# Fitting a minibinder to a DSBA-like thioredoxin domain

How can one small protein cover exposed hydrophobic side chains while accommodating the charges around them? That is the problem posed by this site on a DSBA-like thioredoxin domain-containing protein from Bacillaceae. All structures and binding effects here are predicted by computation, not observed in experiments.

Target sequence: MTVKIKVYSDFVCAFCFLATGPLDEVVKEKDVEVEWMPFELRPSPSPKIDPRTQPRVMEAWNSFIYPTAKKLGLEIKLPHFRSYTHLAFEGYQFAKEHGKGNEFHHRVFIAHFQEEQNIEDIEVLTKLAEEVGLYQDAFKEALVSRKYREMHQKAIKHAHQEVQIMAVPTFMIGDEVIQGFTSKEKLAKAIDQELEKGNENALDGLQCTVDGDC

Starting minibinder: DEEEEAREEIKEEFQELEEEDLSDDEFFDNANILFVLYFLLLLSILITESDIENITPEEFNKAMIEII

Backbone model:
Amino acid sequence: MTVKIKVYSDFVCAFCFLATGPLDEVVKEKDVEVEWMPFELRPSPSPKIDPRTQPRVMEAWNSFIYPTAKKLGLEIKLPHFRSYTHLAFEGYQFAKEHGKGNEFHHRVFIAHFQEEQNIEDIEVLTKLAEEVGLYQDAFKEALVSRKYREMHQKAIKHAHQEVQIMAVPTFMIGDEVIQGFTSKEKLAKAIDQELEKGNENALDGLQCTVDGDC
Amino acid sequence: DEEEEAREEIKEEFQELEEEDLSDDEFFDNANILFVLYFLLLLSILITESDIENITPEEFNKAMIEII
């Protein structure tokens, strides 16, 4: 049985990107499927200020983000600019419908945190989509027409109002909720607990089947 | 001034944390706390005993917003 992990995340969230290290290791070792759930830390029209001009941002990256990335073996760079992420999330919806959701999601993280590309730019997003095997013209048309705008707005509303997500990253694995940056060990434990629930349900189902459909 | 000294102490604690041979769980739990305490002090938000023991999601998000 494949365990589903919902990860509430924003493409511009440094700890969300760093969490892909432990998450990727768990995905390699366990039968899991990741679904990225959108969250926007600074939605439009929040001010866009070059983070490299803010001494306290530079200090935080030097003191906390870069050392954490080094411990994880991940490369990360403080971007030159702030990007709104709603179009990247709409692109993610397109990618999911075409079987490339996780590939596109990861590619956007890399573009933002390792390649200094502006993930608000439709031309940038279209190039990233082509690189993961999506049809460039169809992808671009979806973003230009805002085909997924309402779907994305519903997902944001769901995160805030129904699930009441207050922070990113947040991992939801069955009934387990893990908020903030976490380890491979905590993720693996939550997955194993969910797998045990699935096995118990399968055994209960077999007992019911002996007596018919139930 | 006092807040600046407290923030410098938090950075020193984080550096010590990096040098220790901790499990990933121990490292990241402590790193989350130190990161948020640093930003609460930077924003001149009052630190409570509960903040030291348990980081709320709202506090974590305030810290995350400051670095994007």
């Amino acid at each position: 049985m494949t365990v589903k992990i919902k990860v509430y995340s924003d493409f511009v969230c440094a700890f969300c990107f760093l969490a892909t290290g432990p998450l990727d290791e768990v995905v390699k070792e366990k039968d899991v499927e990741v679904e990225w759930m959108p969250f926007e830390l600074r939605p439009s029209p929040s001010p866009k200020i070059d983070p490299r001009t803010q001494p306290r941002v530079m200090e935080a990256w030097n003191s906390f983000i870069y050392p954490t990335a080094k411990k994880l073996g991940l490369e990360i760079k403080l971007p030159h600019f702030r990007s709104y992420t709603h179009l990247a999330f709409e692109g993610y919806q397109f990618a999911k419908e075409h079987g490339k959701g996780n590939e596109f999601h990861h590619r956007v993280f890399i573009a933002h945190f390792q390649e200094e590309q502006n993930i608000e730019d439709i031309e940038v997003l279209t190039k990233l989509a082509e690189e993961v095997g999506l049809y460039q013209d169809a992808f671009k048309e979806a973003l230009v027409s805002r085909k997924y705008r309402e779907m994305h707005q519903k997902a944001i509303k769901h995160a805030h109002q129904e699930v009441q997500i207050m922070a990113v990253p947040t991992f939801m694995i069955g009934d387990e909720v893990i908020q903030g940056f976490t380890s491979k060990e905590k993720l693996a434990k939550a997955i194993d607990q969910e797998l045990e629930k699935g096995n118990e349900n399968a055994l209960d189902g077999l007992q019911c089947t002996v007596d018919g459909d139930c | 001034d006092e807040e600046e000294e407290a923030r410098e102490e938090i950075k020193e604690e984080f550096q010590e944390l990096e040098e220790e041979d901790l499990s990933d769980d121990e490292f990241f739990d402590n790193a989350n706390i130190l990161f948020v305490l640093y930003f609460l002090l930077l924003l001149s938000i009052l630190i409570t005993e509960s903040d030291i023991e348990n980081i709320t999601p709202e506090e974590f998000n305030k810290a995350m917003i400051e670095i994007i």

Each step makes substitutions in the binder and compares the result with the reference, the best design so far.

## The central helix and its neighbours

Q: What comes of combining Asn32Gln, Leu42Gln and Leu43Met in helix 2 with Ile67Val in helix 4?

A: Predicted affinity is higher, and this design becomes the reference. Gln32 keeps a hydrogen bond to the backbone of target Phe181 and now also packs against that residue. Gln42 still rests on target Arg56, while Met43 has no stable partner. Val67 loses target Ala60 but retains its backbone hydrogen bond to target Trp61. No single substitution can be credited.

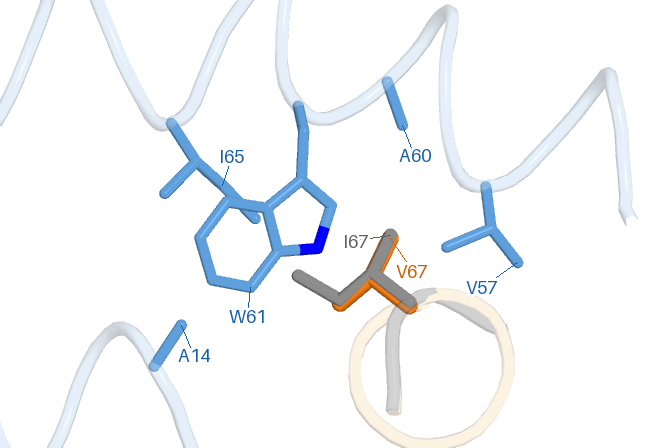
Ile67Val near target Ala60, Trp61 and Ile65, with the old side chain gray, the new one orange and target residues blue. Throughout, dashed lines are the polar contacts of just the one model drawn; the discussion ignores those that don't recur across predictions.

Q: Does Phe35Ile, in helix 2, make a difference?

A: Predicted binding is about the same, so the reference stays. Isoleucine meets target Phe15 and Phe64 just as the ring does, suggesting that hydrophobic contact here need not be aromatic.

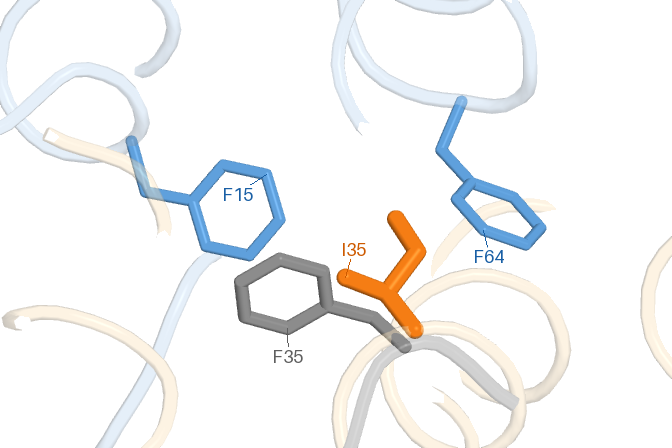
Phe35Ile with target Phe15 and Phe64.

Q: What about Lys11Ala and Glu18Lys in helix 1, together with Phe35Met and Phe39Leu in helix 2?

A: The variant scores below the reference and is dropped. Ala11 gives up lysine's salt bridge to target Glu59 and its packing on target Ser63, and Lys18 only grazes target Pro67. Met35 and Leu39 preserve the old hydrophobic contacts, so the losses in helix 1 are a plausible, unproven cause.

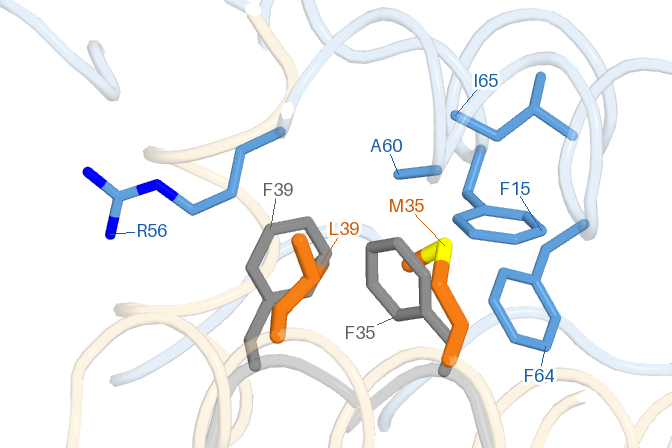
Phe35Met and Phe39Leu among target Phe15, Ala60, Phe64 and Ile65.

Q: How does Tyr38Phe, which removes a hydroxyl from helix 2, fare?

A: It is predicted to boost binding and is carried forward. The hydrogen bond to target Glu59 goes, but the ring now packs on target Arg56 and Ala60 as well as Glu59 and Phe64. Broader packing apparently outweighs the polar bond. Binder Glu4 also gains a salt bridge to target Arg56.

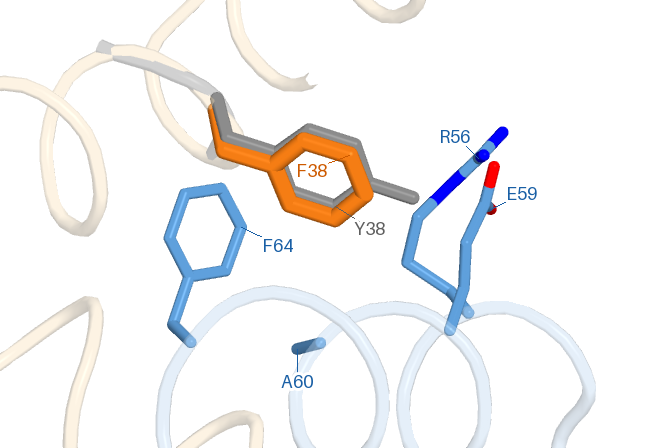
Tyr38Phe beside target Arg56, Glu59, Ala60 and Phe64.

Q: What does Glu4Leu do near the start of helix 1?

A: Predicted binding is weaker, and glutamate stays. Leucine escapes a like-charge encounter with target Glu59, but forfeits the salt bridge to target Arg56 and finds no lasting contact instead. This edge of the site seems to suit a charged side chain better.

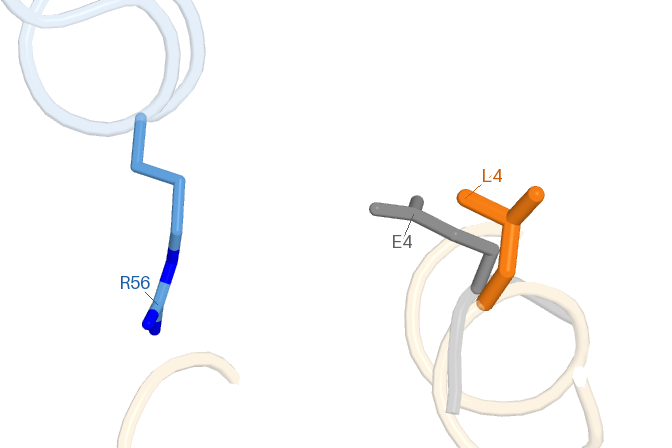
Glu4Leu with target Arg56.

## Along helices 2 and 4

Q: What follows from Leu41Val in helix 2 plus Met64Glu in helix 4?

A: The pair is predicted to bind better, giving a new reference. Binder position 41 has no steady contact before or after. Met64 packs on target Cys13, Phe15 and Leu41, whereas Glu64 only brushes these and target Val168 and Pro169. The contacts do not explain the gain. Even Glu4's salt bridge disappears, so it is evidently dispensable here.

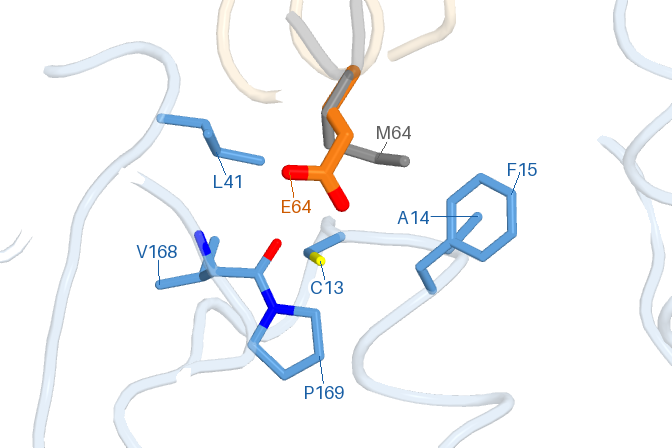
Met64Glu near target Cys13, Phe15, Leu41, Val168 and Pro169.

Q: How do Phe28Ile and Leu34Ile in helix 2 work with Asn61Tyr and Ile65Asp in helix 4?

A: Together they are predicted to diminish binding, and none is kept. Ile28 loses the ring's contacts with target Thr68 and Lys71. Asp65 loses isoleucine's firm packing on target Leu41 and Arg42, along with the backbone hydrogen bond to the latter. Position 34 stays marginal, while Tyr61 extends its reach to target Phe39, Leu41 and Met166. The losses probably outweigh that addition.

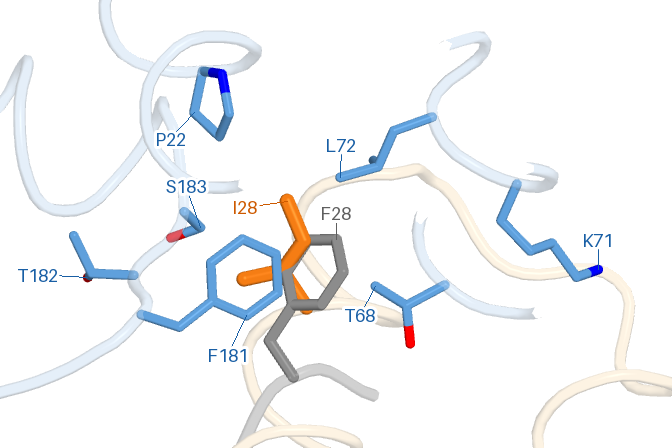
Phe28Ile among target Thr68, Lys71, Leu72, Phe181 and Ser183.

Q: And Phe28Asn on its own?

A: Predicted affinity is lower, so Phe28 remains. Its ring spans target Thr68, Lys71, Leu72, Phe181 and Ser183. Asparagine retains only Phe181 and adds a hydrogen bond to the backbone of target Thr182. A small polar group seems a poor exchange for such broad coverage.

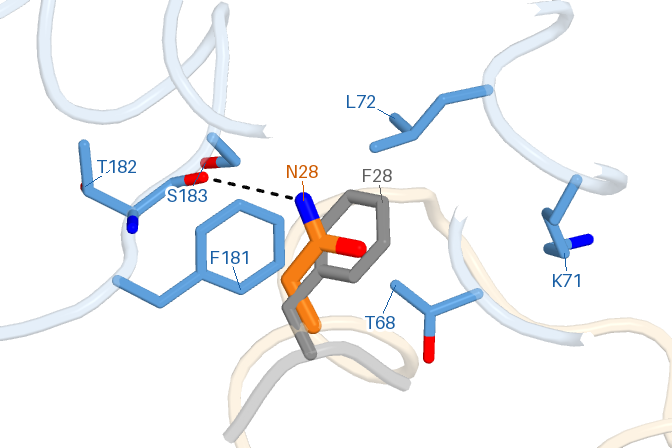
Phe28Asn with target Thr68, Lys71, Leu72, Phe181 and Thr182.

Q: What happens with Phe60Glu in helix 4?

A: Predicted binding is much weaker, and the reference stands. Phe60 lies against target Phe15 and Gly180, while glutamate makes only glancing contacts with target Ala167 and Gln179 to Phe181. The likely cost is twofold: lost ring packing and a charge placed on a largely nonpolar patch.

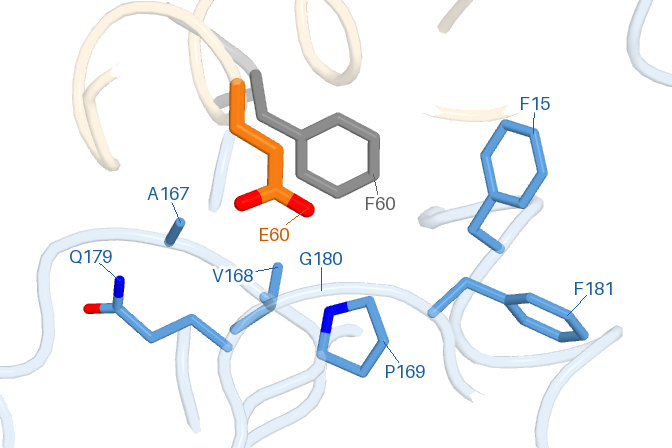
Phe60Glu near target Phe15, Ala167, Gln179, Gly180 and Phe181.

Q: What results from Phe27Leu and Phe28Arg in helix 2, Glu58Arg in helix 4 and Ile68Val at the tail?

A: This variant scores far below the reference and is discarded. It has no reliably predicted pose, so its contacts cannot be read. In the reference, Phe27 packs on target Lys71, Phe28 covers its broad patch, Glu58 meets target Met166, and Ile68 sits against target Val12, Leu41 and Arg42. Losing Phe28 may contribute, given the Phe28Asn result.

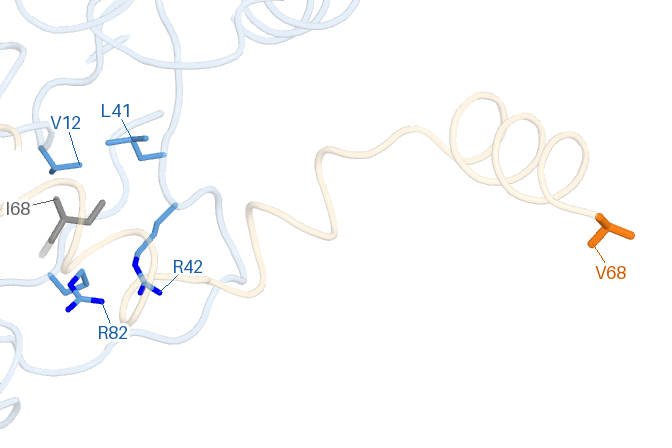
Ile68Val, with the variant laid onto the earlier design's pose, beside target Val12, Leu41, Arg42 and Arg82.

Q: How does Glu58Met behave alone?

A: It is predicted to bind worse and is not adopted. Both side chains pack on target Met166, so the contacts offer no clear reason. Matching one hydrophobic residue with another does not guarantee a gain.

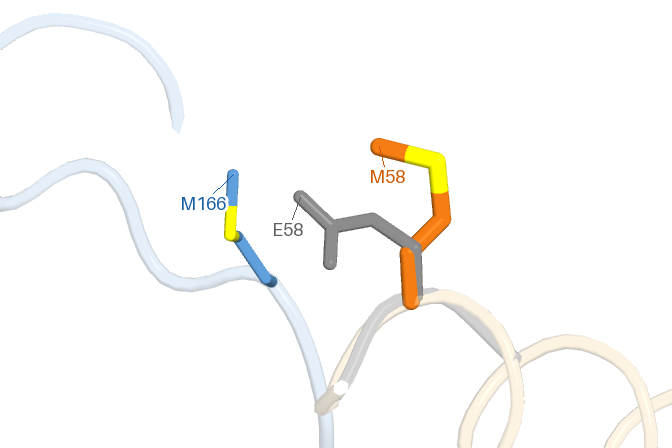
Glu58Met with target Met166.

## Around the target's Arg56 to Pro67 stretch, and beyond

Q: What is the effect of Phe14Val in helix 1?

A: Predicted affinity is lower, and Phe14 is retained. The ring reaches target Phe64 and Pro67, whereas valine meets Ser63 and Phe64 but misses the proline. Binder Lys11 also loses packing on target Glu59 and Ser63, suggesting that the large ring helps seat this helix.

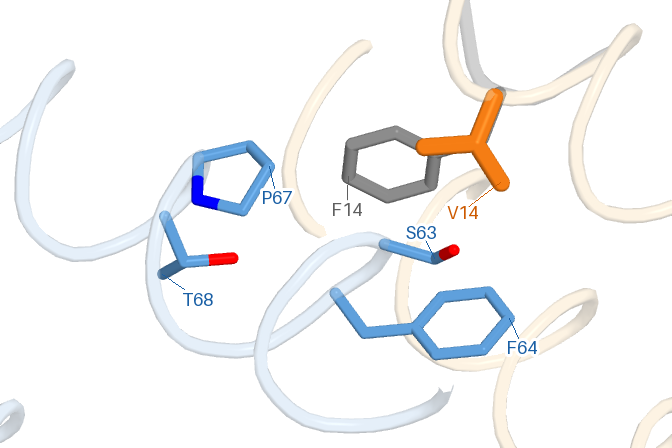
Phe14Val beside target Ser63, Phe64, Pro67 and Thr68.

Q: What does the same exchange, Phe39Val, do in helix 2?

A: Here predicted binding is stronger, and the variant becomes the reference. Phe39 packs on target Arg56 and Ala60, while valine merely skims Ala60. Nearby, binder Gln42 gains a hydrogen bond to the backbone of target Arg56, and binder Phe35 reaches target Ile65. Less bulk may let these neighbours settle more favorably.

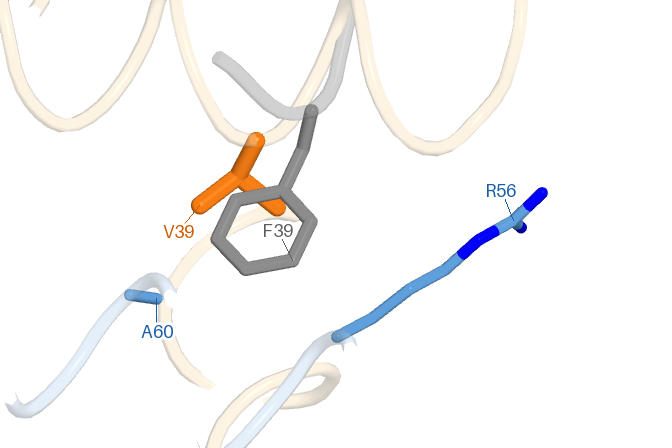
Phe39Val with target Arg56 and Ala60.

Q: What comes of Phe14Thr and Glu18Val in helix 1, Gln42Lys in helix 2 and Asn61His in helix 4?

A: Predicted affinity is far lower, and the set is rejected. Thr14 scarcely contacts target Phe64, and Val18 loses a faint contact with target Pro67. Lys42 forms a salt bridge with target Glu59 but gives up glutamine's hydrogen bonds to target Arg56. His61 trades target Met166 for target Phe39. The loss at position 14 echoes Phe14Val, though blame cannot be apportioned.

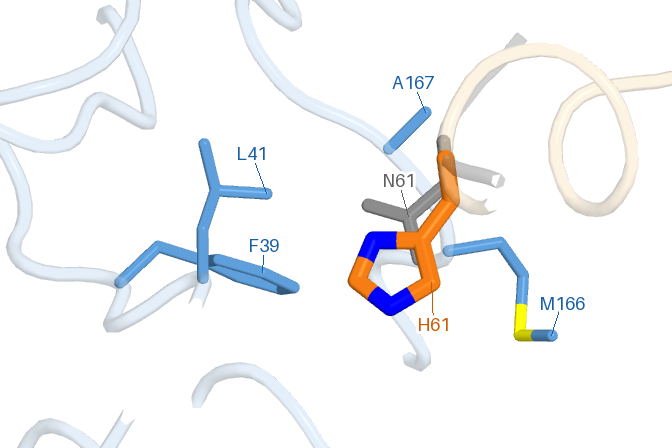
Asn61His among target Phe39, Leu41, Met166 and Ala167.

Q: Does Glu49Leu in helix 3 matter?

A: Predicted binding is essentially unchanged, so the reference stays. Neither side chain has a steady contact with the target, which probably explains the indifference.

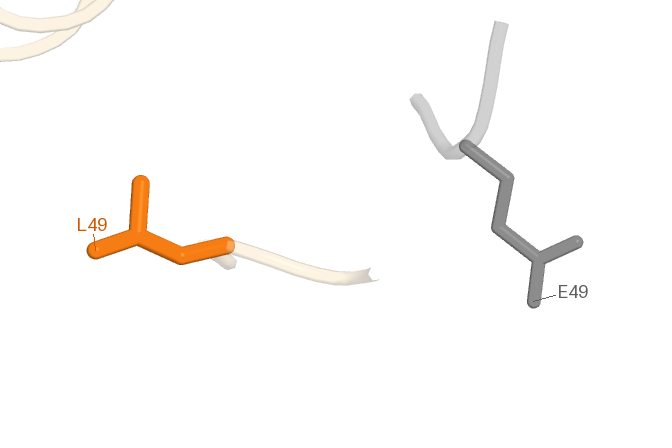
Glu49Leu, with the old binder laid onto the new pose and no target residue close enough to draw.

## What this target wants

The best design carries Asn32Gln, Tyr38Phe, Phe39Val, Leu41Val, Leu42Gln, Leu43Met, Met64Glu and Ile67Val. It is predicted to bind far better than the start, with a confidently modelled interface.

Final sequence: DEEEEAREEIKEEFQELEEEDLSDDEFFDNAQILFVLFVLVQMSILITESDIENITPEEFNKAEIEVI

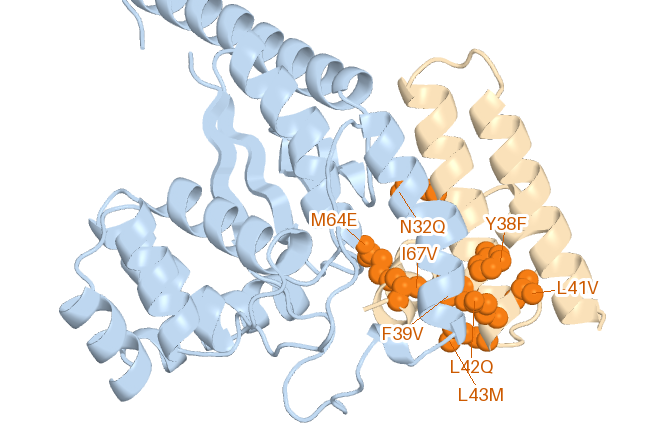
The whole final complex, with the target pale blue, the binder pale orange and side chains that differ from the start as orange spheres.

The predictions favor large hydrophobic rings at binder positions 14, 28 and 60, covering the target's Phe64 and Pro67, its Leu72 and Phe181 patch, and its Phe15 and Gly180, respectively. They prefer phenylalanine to tyrosine at 38 and valine to phenylalanine at 39, while 35 accepts isoleucine or phenylalanine.

Around this core, the favored design pairs binder Lys11 with target Glu59, hydrogen-bonds through Gln32 and Gln42, and lays binder Ile65 and Ile68 against target Leu41 and Arg42, although none of these is tested alone. The predictions argue against shrinking the rings at 14 and 28, putting a negative charge at 60, or exchanging the glutamates at 4 and 58 for hydrophobic side chains.